# Mutating a minibinder against a DUF2513 domain-containing protein

The binder covered a patch of strands and neighbouring loops on a DUF2513 domain-containing protein from Loigolactobacillus coryniformis. This surface mixed leucines and tyrosines with polar side chains, and the 90-residue minibinder lay against it with its first two helices.

Target sequence: MKLNHDCIRAVLLELEDRLSLNGLLLPNDLEAFNSYQKFGEDEFIYCLDKLIEAGFLVGYIQRLDDSIYTYSVSSITWNGHEYLDTIRDNKVWHDSKKIASKFTSVSLSLMSEIASKVILKSLHLDEL

Starting binder sequence: QRKLSEEEIEYFVEQHQRVLQEIFNVYKNKLMSKKEAKELIDFIEDFIRKVQAGEATSEEVDMYLELIEAAGDPEKFAEAAKEVLRKLKQ

Folding the sequences together gives this model.
Amino acid sequence: MKLNHDCIRAVLLELEDRLSLNGLLLPNDLEAFNSYQKFGEDEFIYCLDKLIEAGFLVGYIQRLDDSIYTYSVSSITWNGHEYLDTIRDNKVWHDSKKIASKFTSVSLSLMSEIASKVILKSLHLDEL
Amino acid sequence: QRKLSEEEIEYFVEQHQRVLQEIFNVYKNKLMSKKEAKELIDFIEDFIRKVQAGEATSEEVDMYLELIEAAGDPEKFAEAAKEVLRKLKQ
Repeated sequence: MKLNHDCIRAVLLELEDRLSLNGLLLPNDLEAFNSYQKFGEDEFIYCLDKLIEAGFLVGYIQRLDDSIYTYSVSSITWNGHEYLDTIRDNKVWHDSKKIASKFTSVSLSLMSEIASKVILKSLHLDEL
Repeated sequence: QRKLSEEEIEYFVEQHQRVLQEIFNVYKNKLMSKKEAKELIDFIEDFIRKVQAGEATSEEVDMYLELIEAAGDPEKFAEAAKEVLRKLKQ
């Protein structure tokens, strides 16, 4: 599956709204997410897996086979918050996607760099 | 509904991944069917949600504690798990 950056952004925004300091979100909680309903189970779980792998979330996915698995999210990491803040703004996100569309695929790291430059350009700081 | 202390809630939440891991272990060792494993996972996940919401019953707490006490012995855990599943169908 290709990484869906719209799903990644939607999941992060919704997690920020739903997580508490000592919270733990399990499949019952996560299945109720608007992003889960919008993108579907496979896309949503793939996004969680990549966010955990990238170090943006504290959580786990444990697979026994295709039909038996469990997953959780307990927090957004510092790096996860940094990324979310970069891509949170709708205009920044729209402009970042336009730039990213010029490439076959874009990593989370590259998307973060694109969004940072979009922010700097909108503030007239891109010469720094 | 059973009133749980903050410390009891933290303990139950902390143990959930260990209990889930034991379910996977006994399933992998063929001590539990796929259906039983799925139903038990559903119970654990729903129980933890209830614990965090203050909605768990004394019966659910007792069933969860039986699983924790049997963890570490695959055959004892499988027996405790089947008893929990029987209680859930009542």

All structures and effects on binding were computed with a model, and none was measured. Each trial mutated the best design so far and was compared with it. Residues belong to the binder unless marked as the target's.

1. The first trial combined Q17W in helix 1 with K34S in helix 2. Q17 had rested against target Y60, while K34 had hydrogen-bonded to target S67 and touched target I68. With both installed, the binder was predicted to be far inferior. The model could not place it reliably. Crowding by tryptophan or the shorter reach of serine may have been responsible.

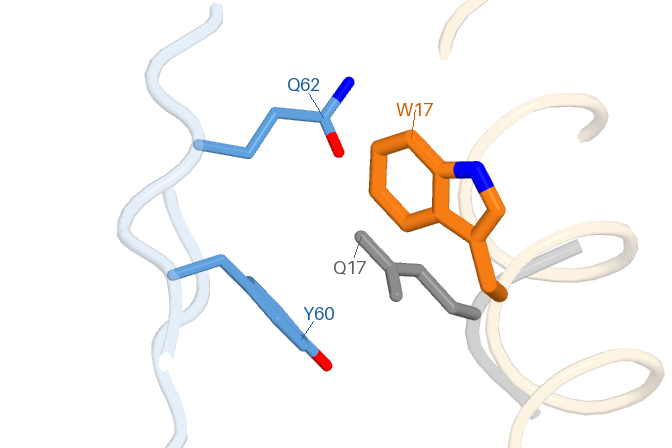
Q17W, laid onto the earlier design's pose beside target Y60 and Q62, with the old side chain gray, the new one orange and target residues blue. Here and below, any dashes link polar atoms that lie close in one sampled model; only those that persist from model to model count as bonds in the text.

2. K34R was paired with E45F in helix 2. K34 had contacted target S67 and I68, and E45 had touched target P27 and hydrogen-bonded to target T70. The computed verdict was a loss, and no dependable binding arrangement emerged. Phenylalanine cannot make glutamate's hydrogen bond, a plausible cost, although arginine may also have contributed.

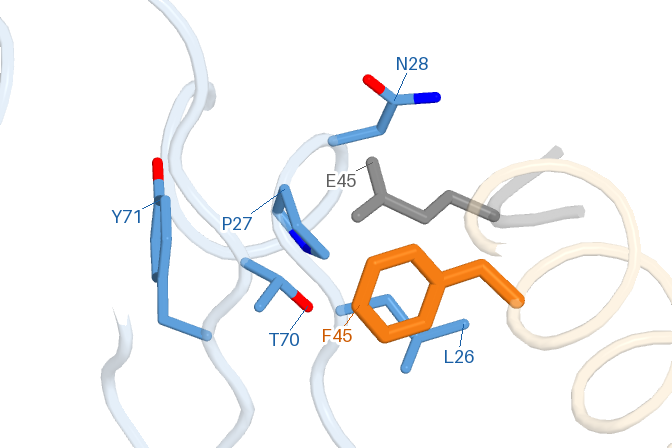
E45F with target L26, P27, N28, T70 and Y71.

3. Q17E and K34H replaced the glutamine on target Y60 and the lysine beside target S67 and I68. The modelled effect on binding was neutral, and the starting design stayed. E17 and H34 reproduced the old contacts, which probably explained the tolerance.

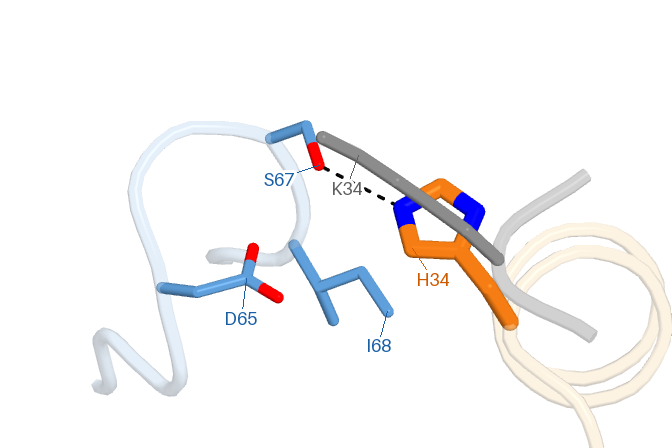
K34H with target D65, S67 and I68.

4. D46H changed a helix 2 residue that had only grazed target N28. It seemed not to matter for predicted binding and was dropped. H46 hydrogen-bonded to target N28 and R49 formed a salt bridge with target D29, but Q52 lost its hydrogen bond to the backbone of target L24. These changes may have cancelled out.

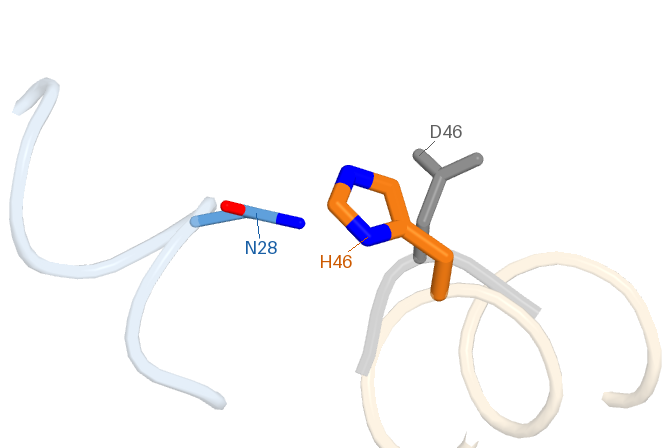
D46H with target N28.

5. F24Y in helix 1 came with I41V in helix 2. F24 had lain against target Q62 and T70, and I41 had brushed target I68. The pair weakened the predicted association, leaving the binder's placement uncertain. The added hydroxyl may have fitted poorly, or the smaller valine may have loosened the packing.

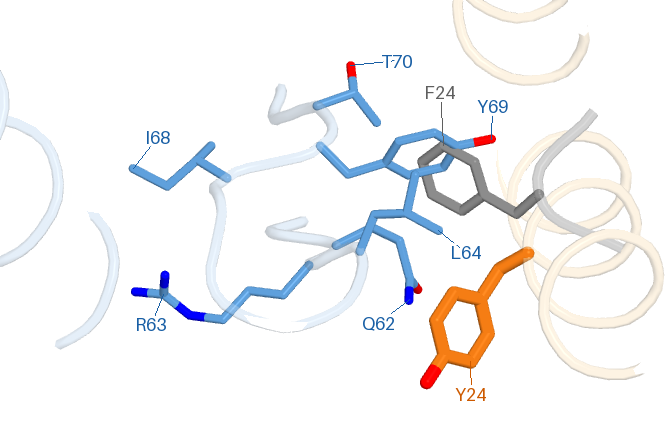
F24Y with target Q62, L64, I68, Y69 and T70.

6. Q17N and Q21D shortened two helix 1 side chains. Q17 had touched target Y60, and Q21 had hydrogen-bonded to target Q62. The resulting binder was predicted to be superior and became the best design so far. N17 stayed on target Y60, while D21 packed against that tyrosine and made two hydrogen bonds to it, one involving backbone. H16 lost its own bond to it. The closer polar engagement by D21 plausibly outweighed that loss, though neither mutation was tested alone.

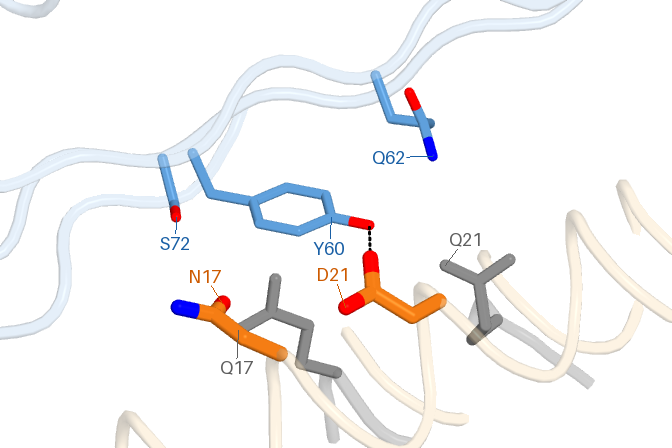
Q21D and Q17N with target Y60, Q62 and S72.

7. N17M and L20I altered two helix 1 residues that had both leaned on target Y60. The predicted result for binding was a loss. M17 still touched the tyrosine, but I20 met target T70 instead. D21 lost its packing and a hydrogen bond with target Y60, and F24 lost contact with target T70. The longer methionine or the β-branched isoleucine may have disturbed the fit around the tyrosine.

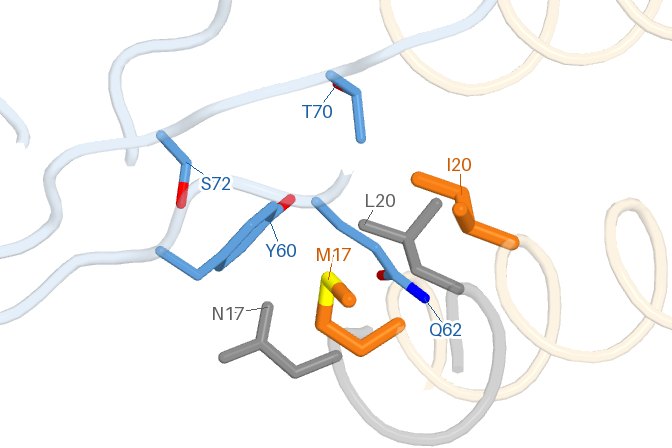
L20I and N17M with target Y60, Q62, T70 and S72.

8. F24W was combined with K34F. F24 had contacted target Q62, L64 and T70, and K34 had reached target S67 and I68. The computed effect was strongly unfavorable for binding, and the model settled on no reliable complex. Tryptophan may have been too large for the site, and phenylalanine could not replace lysine's hydrogen bond.

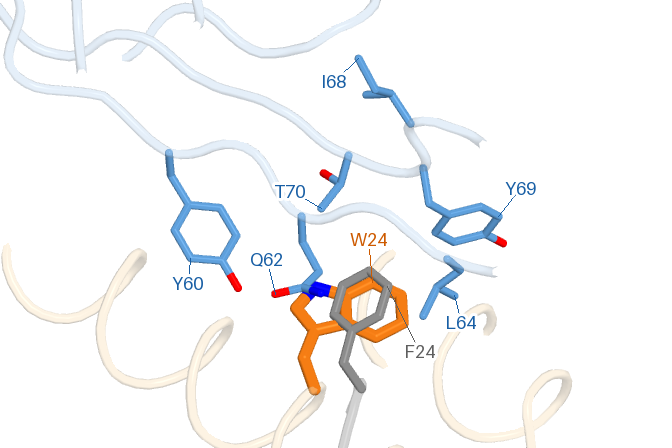
F24W with target Y60, Q62, L64, I68, Y69 and T70.

9. H16R replaced a helix 1 histidine that had rested on target L24. It appeared to make no difference to predicted binding and was not kept. R16 lay against target L26 and hydrogen-bonded to target S72, apparently an even exchange.

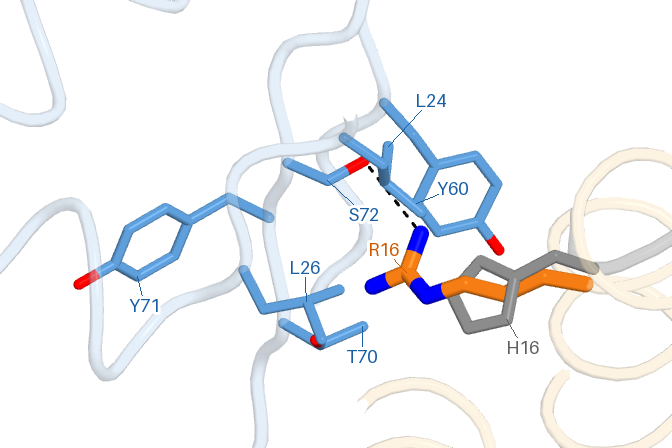
H16R with target L24, L26, Y60 and S72.

10. R49S shortened a helix 2 side chain that had skimmed target L26, N28 and D29. It strengthened the modelled association and was carried forward. S49 kept only a glancing contact with target L26, so the contacts did not explain the gain. Removing a long, flexible side chain that contributed little may have eased the fit.

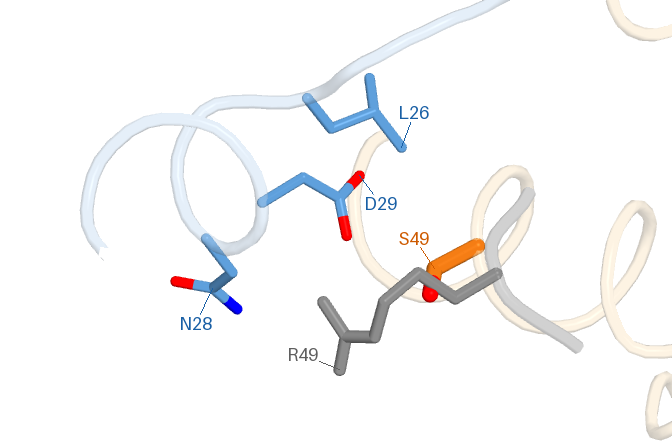
R49S with target L26, N28 and D29.

11. E10I and I23V changed two helix 1 residues with no lasting target contact. With these installed, the binder was expected to be superior, and both were kept. Neither new residue contacted the target steadily in this trial, but F24 and Y27 gained packing against target I68. The benefit may have been indirect, through a shift in how the helix sat.

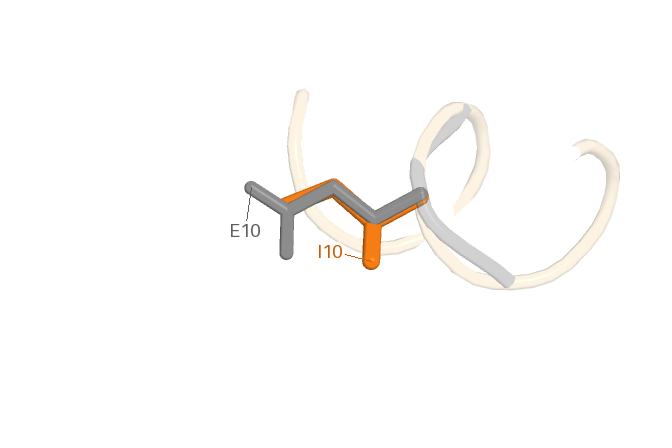
E10I, with no target residue close enough to be drawn.

12. F24G was paired with E45D. F24 had touched target Q62, L64, I68, Y69 and T70, while E45 had contacted target P27 and T70. The computed verdict was a gain, and both were carried forward. G24 only grazed target Q62, and D45 kept the hydrogen bond to target T70 while packing against target L26. Y27 and K34 left target I68 for target D65, with K34 trading its bond to target S67 for a salt bridge. K38 gained contact with target L64. Removing the ring may have let this part of the target settle differently, although the share due to E45D was unknown.

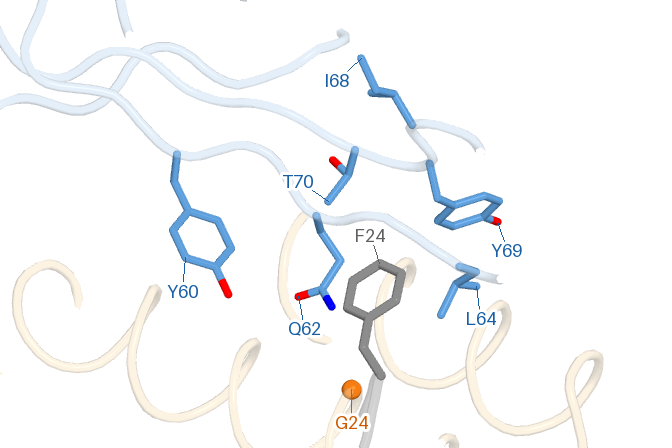
F24G with target Y60, Q62, L64, I68, Y69 and T70.

13. A37L and K38R changed neighbours in helix 2. A37 had made no steady contact, and K38 had lain against target L64 and Y69. The predicted effect on binding was neutral, so neither was kept. L37 reached target L64, R38 touched target Y69 and bonded to its backbone, and L20 met target T70. However, I41 lost target Q62 and L64, and D42 lost its hydrogen bond to target Y69, probably offsetting the gains.

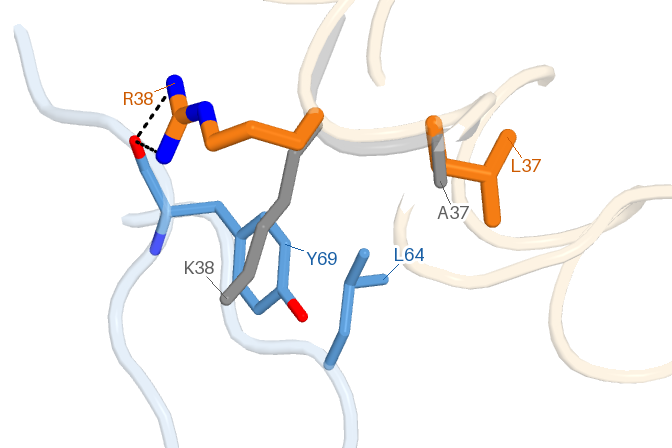
K38R and A37L with target L64 and Y69.

14. A37L was next combined with E6K in helix 1. Neither original residue had touched the target consistently. The pair seemed not to matter for modelled binding and was dropped. K6 made no steady contact, while L37 again met target L64, which K38 and I41 both lost. Among other shifts, the leucine appeared mainly to displace existing packing.

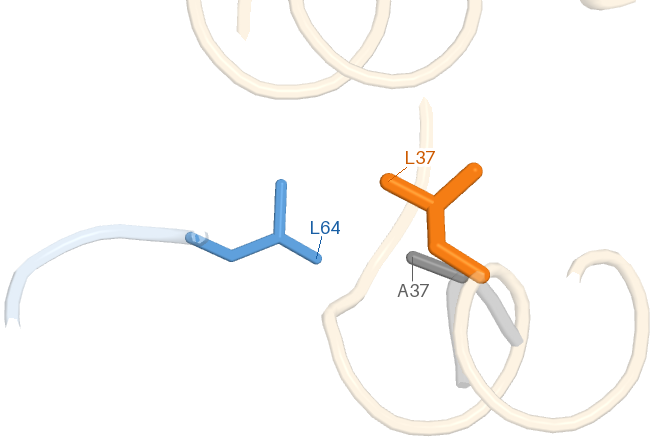
A37L with target L64.

15. D46S in helix 2 and K89R in helix 4 replaced residues that had no steady target contact at this stage. They left the predicted association about the same and were not kept. The new side chains did not engage the target either, the likely reason.

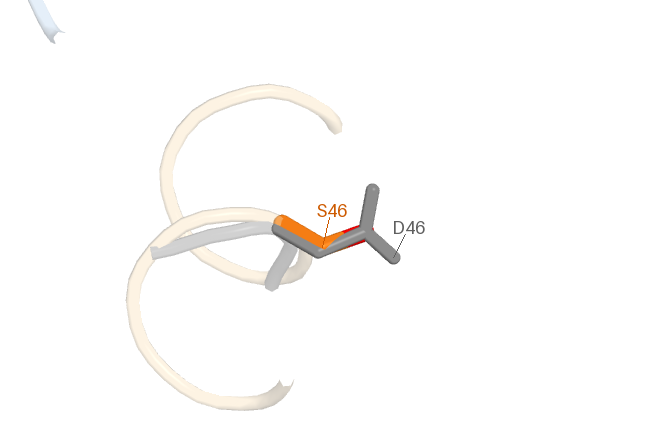
D46S, with no target residue close enough to be drawn.

16. G24H came with Q52F in helix 2. G24 had brushed target Q62, and Q52 had packed against target L24 and hydrogen-bonded to its backbone. This binder was predicted to be far inferior. H24 bonded to the backbone of target R63, while F52 touched target G23 and L24 without the old hydrogen bond. Losing that bond, returning a ring to position 24, or both could have caused the drop.

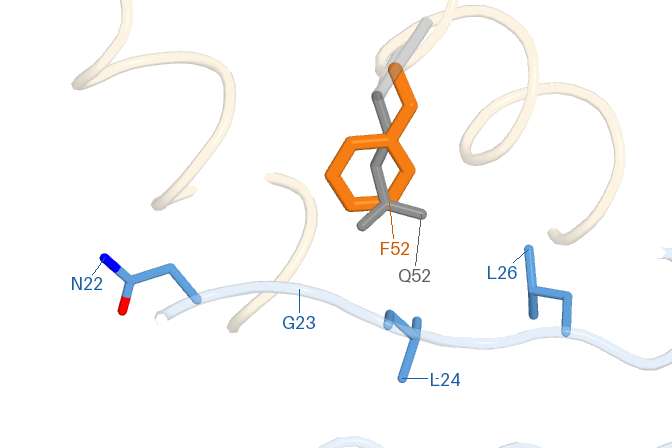
Q52F with target N22, G23, L24 and L26.

17. H16R and N17E replaced residues resting on target L24 and Y60, respectively. The computed verdict on binding was no real change, and neither was kept. R16 touched target L26 and hydrogen-bonded to target T70 and S72, while E17 stayed on target Y60. L20 and K34 gained contacts, but I10 lost target N22, K38 lost target L64, and D21 lost its backbone hydrogen bond with target Y60. The exchanges apparently balanced.

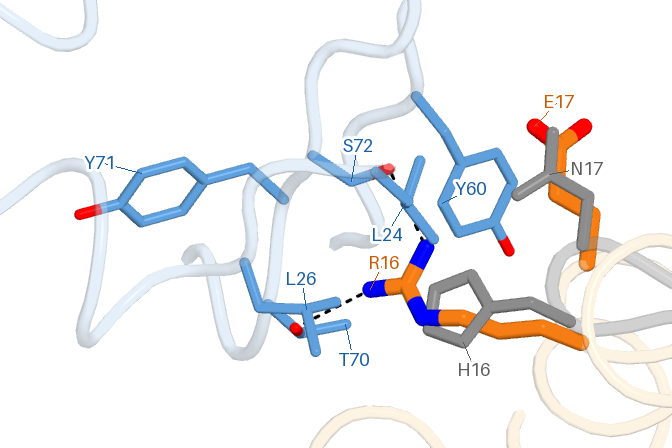
H16R and N17E with target L24, L26, Y60, T70 and S72.

The best design overall came from trial 12. It carried E10I, Q17N, Q21D, I23V, F24G, E45D and R49S, had a confidently modelled interface, and was predicted to bind far better than the start.

Final binder sequence: QRKLSEEEIIYFVEQHNRVLDEVGNVYKNKLMSKKEAKELIDFIDDFISKVQAGEATSEEVDMYLELIEAAGDPEKFAEAAKEVLRKLKQ

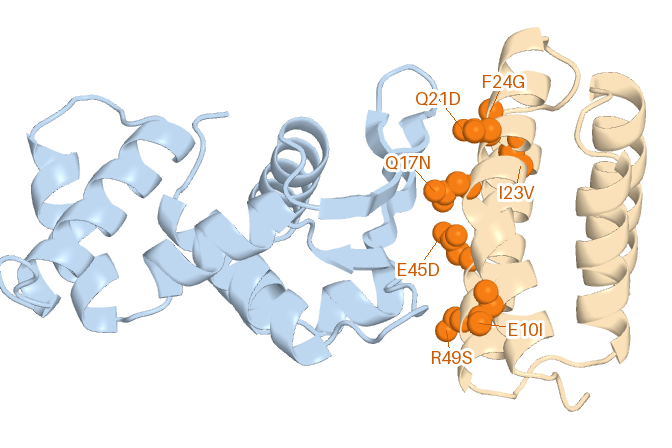
The whole final complex, with the target pale blue, the binder pale orange and side chains that differ from the start as orange spheres.

On helix 1, the predictions favored surrounding target Y60 with short polar side chains at 17 and 21 and leucine at 20, though glutamate was tolerated at 17. At the loop holding target N22, L24 and L26, they favored packing from I10, V13, H16 and I48, with a glutamine at 52 able to bond to backbone. Along the strands, K38 and I41 supplied packing against target L64 and Y69, and aspartates at 42 and 45 hydrogen-bonded to target Y69 and T70. Target D65 was met by a hydrogen-bonding tyrosine at 27 and a positive charge at 34.

The predictions also favored small residues at 24 and 49, although only R49S was tested alone. They disfavored designs with tyrosine, tryptophan or histidine at 24, large hydrophobic residues at 17, phenylalanine at 45 or 52, or serine, arginine or phenylalanine at 34, each seen only alongside another mutation. Extra contacts that displaced existing ones brought no predicted benefit.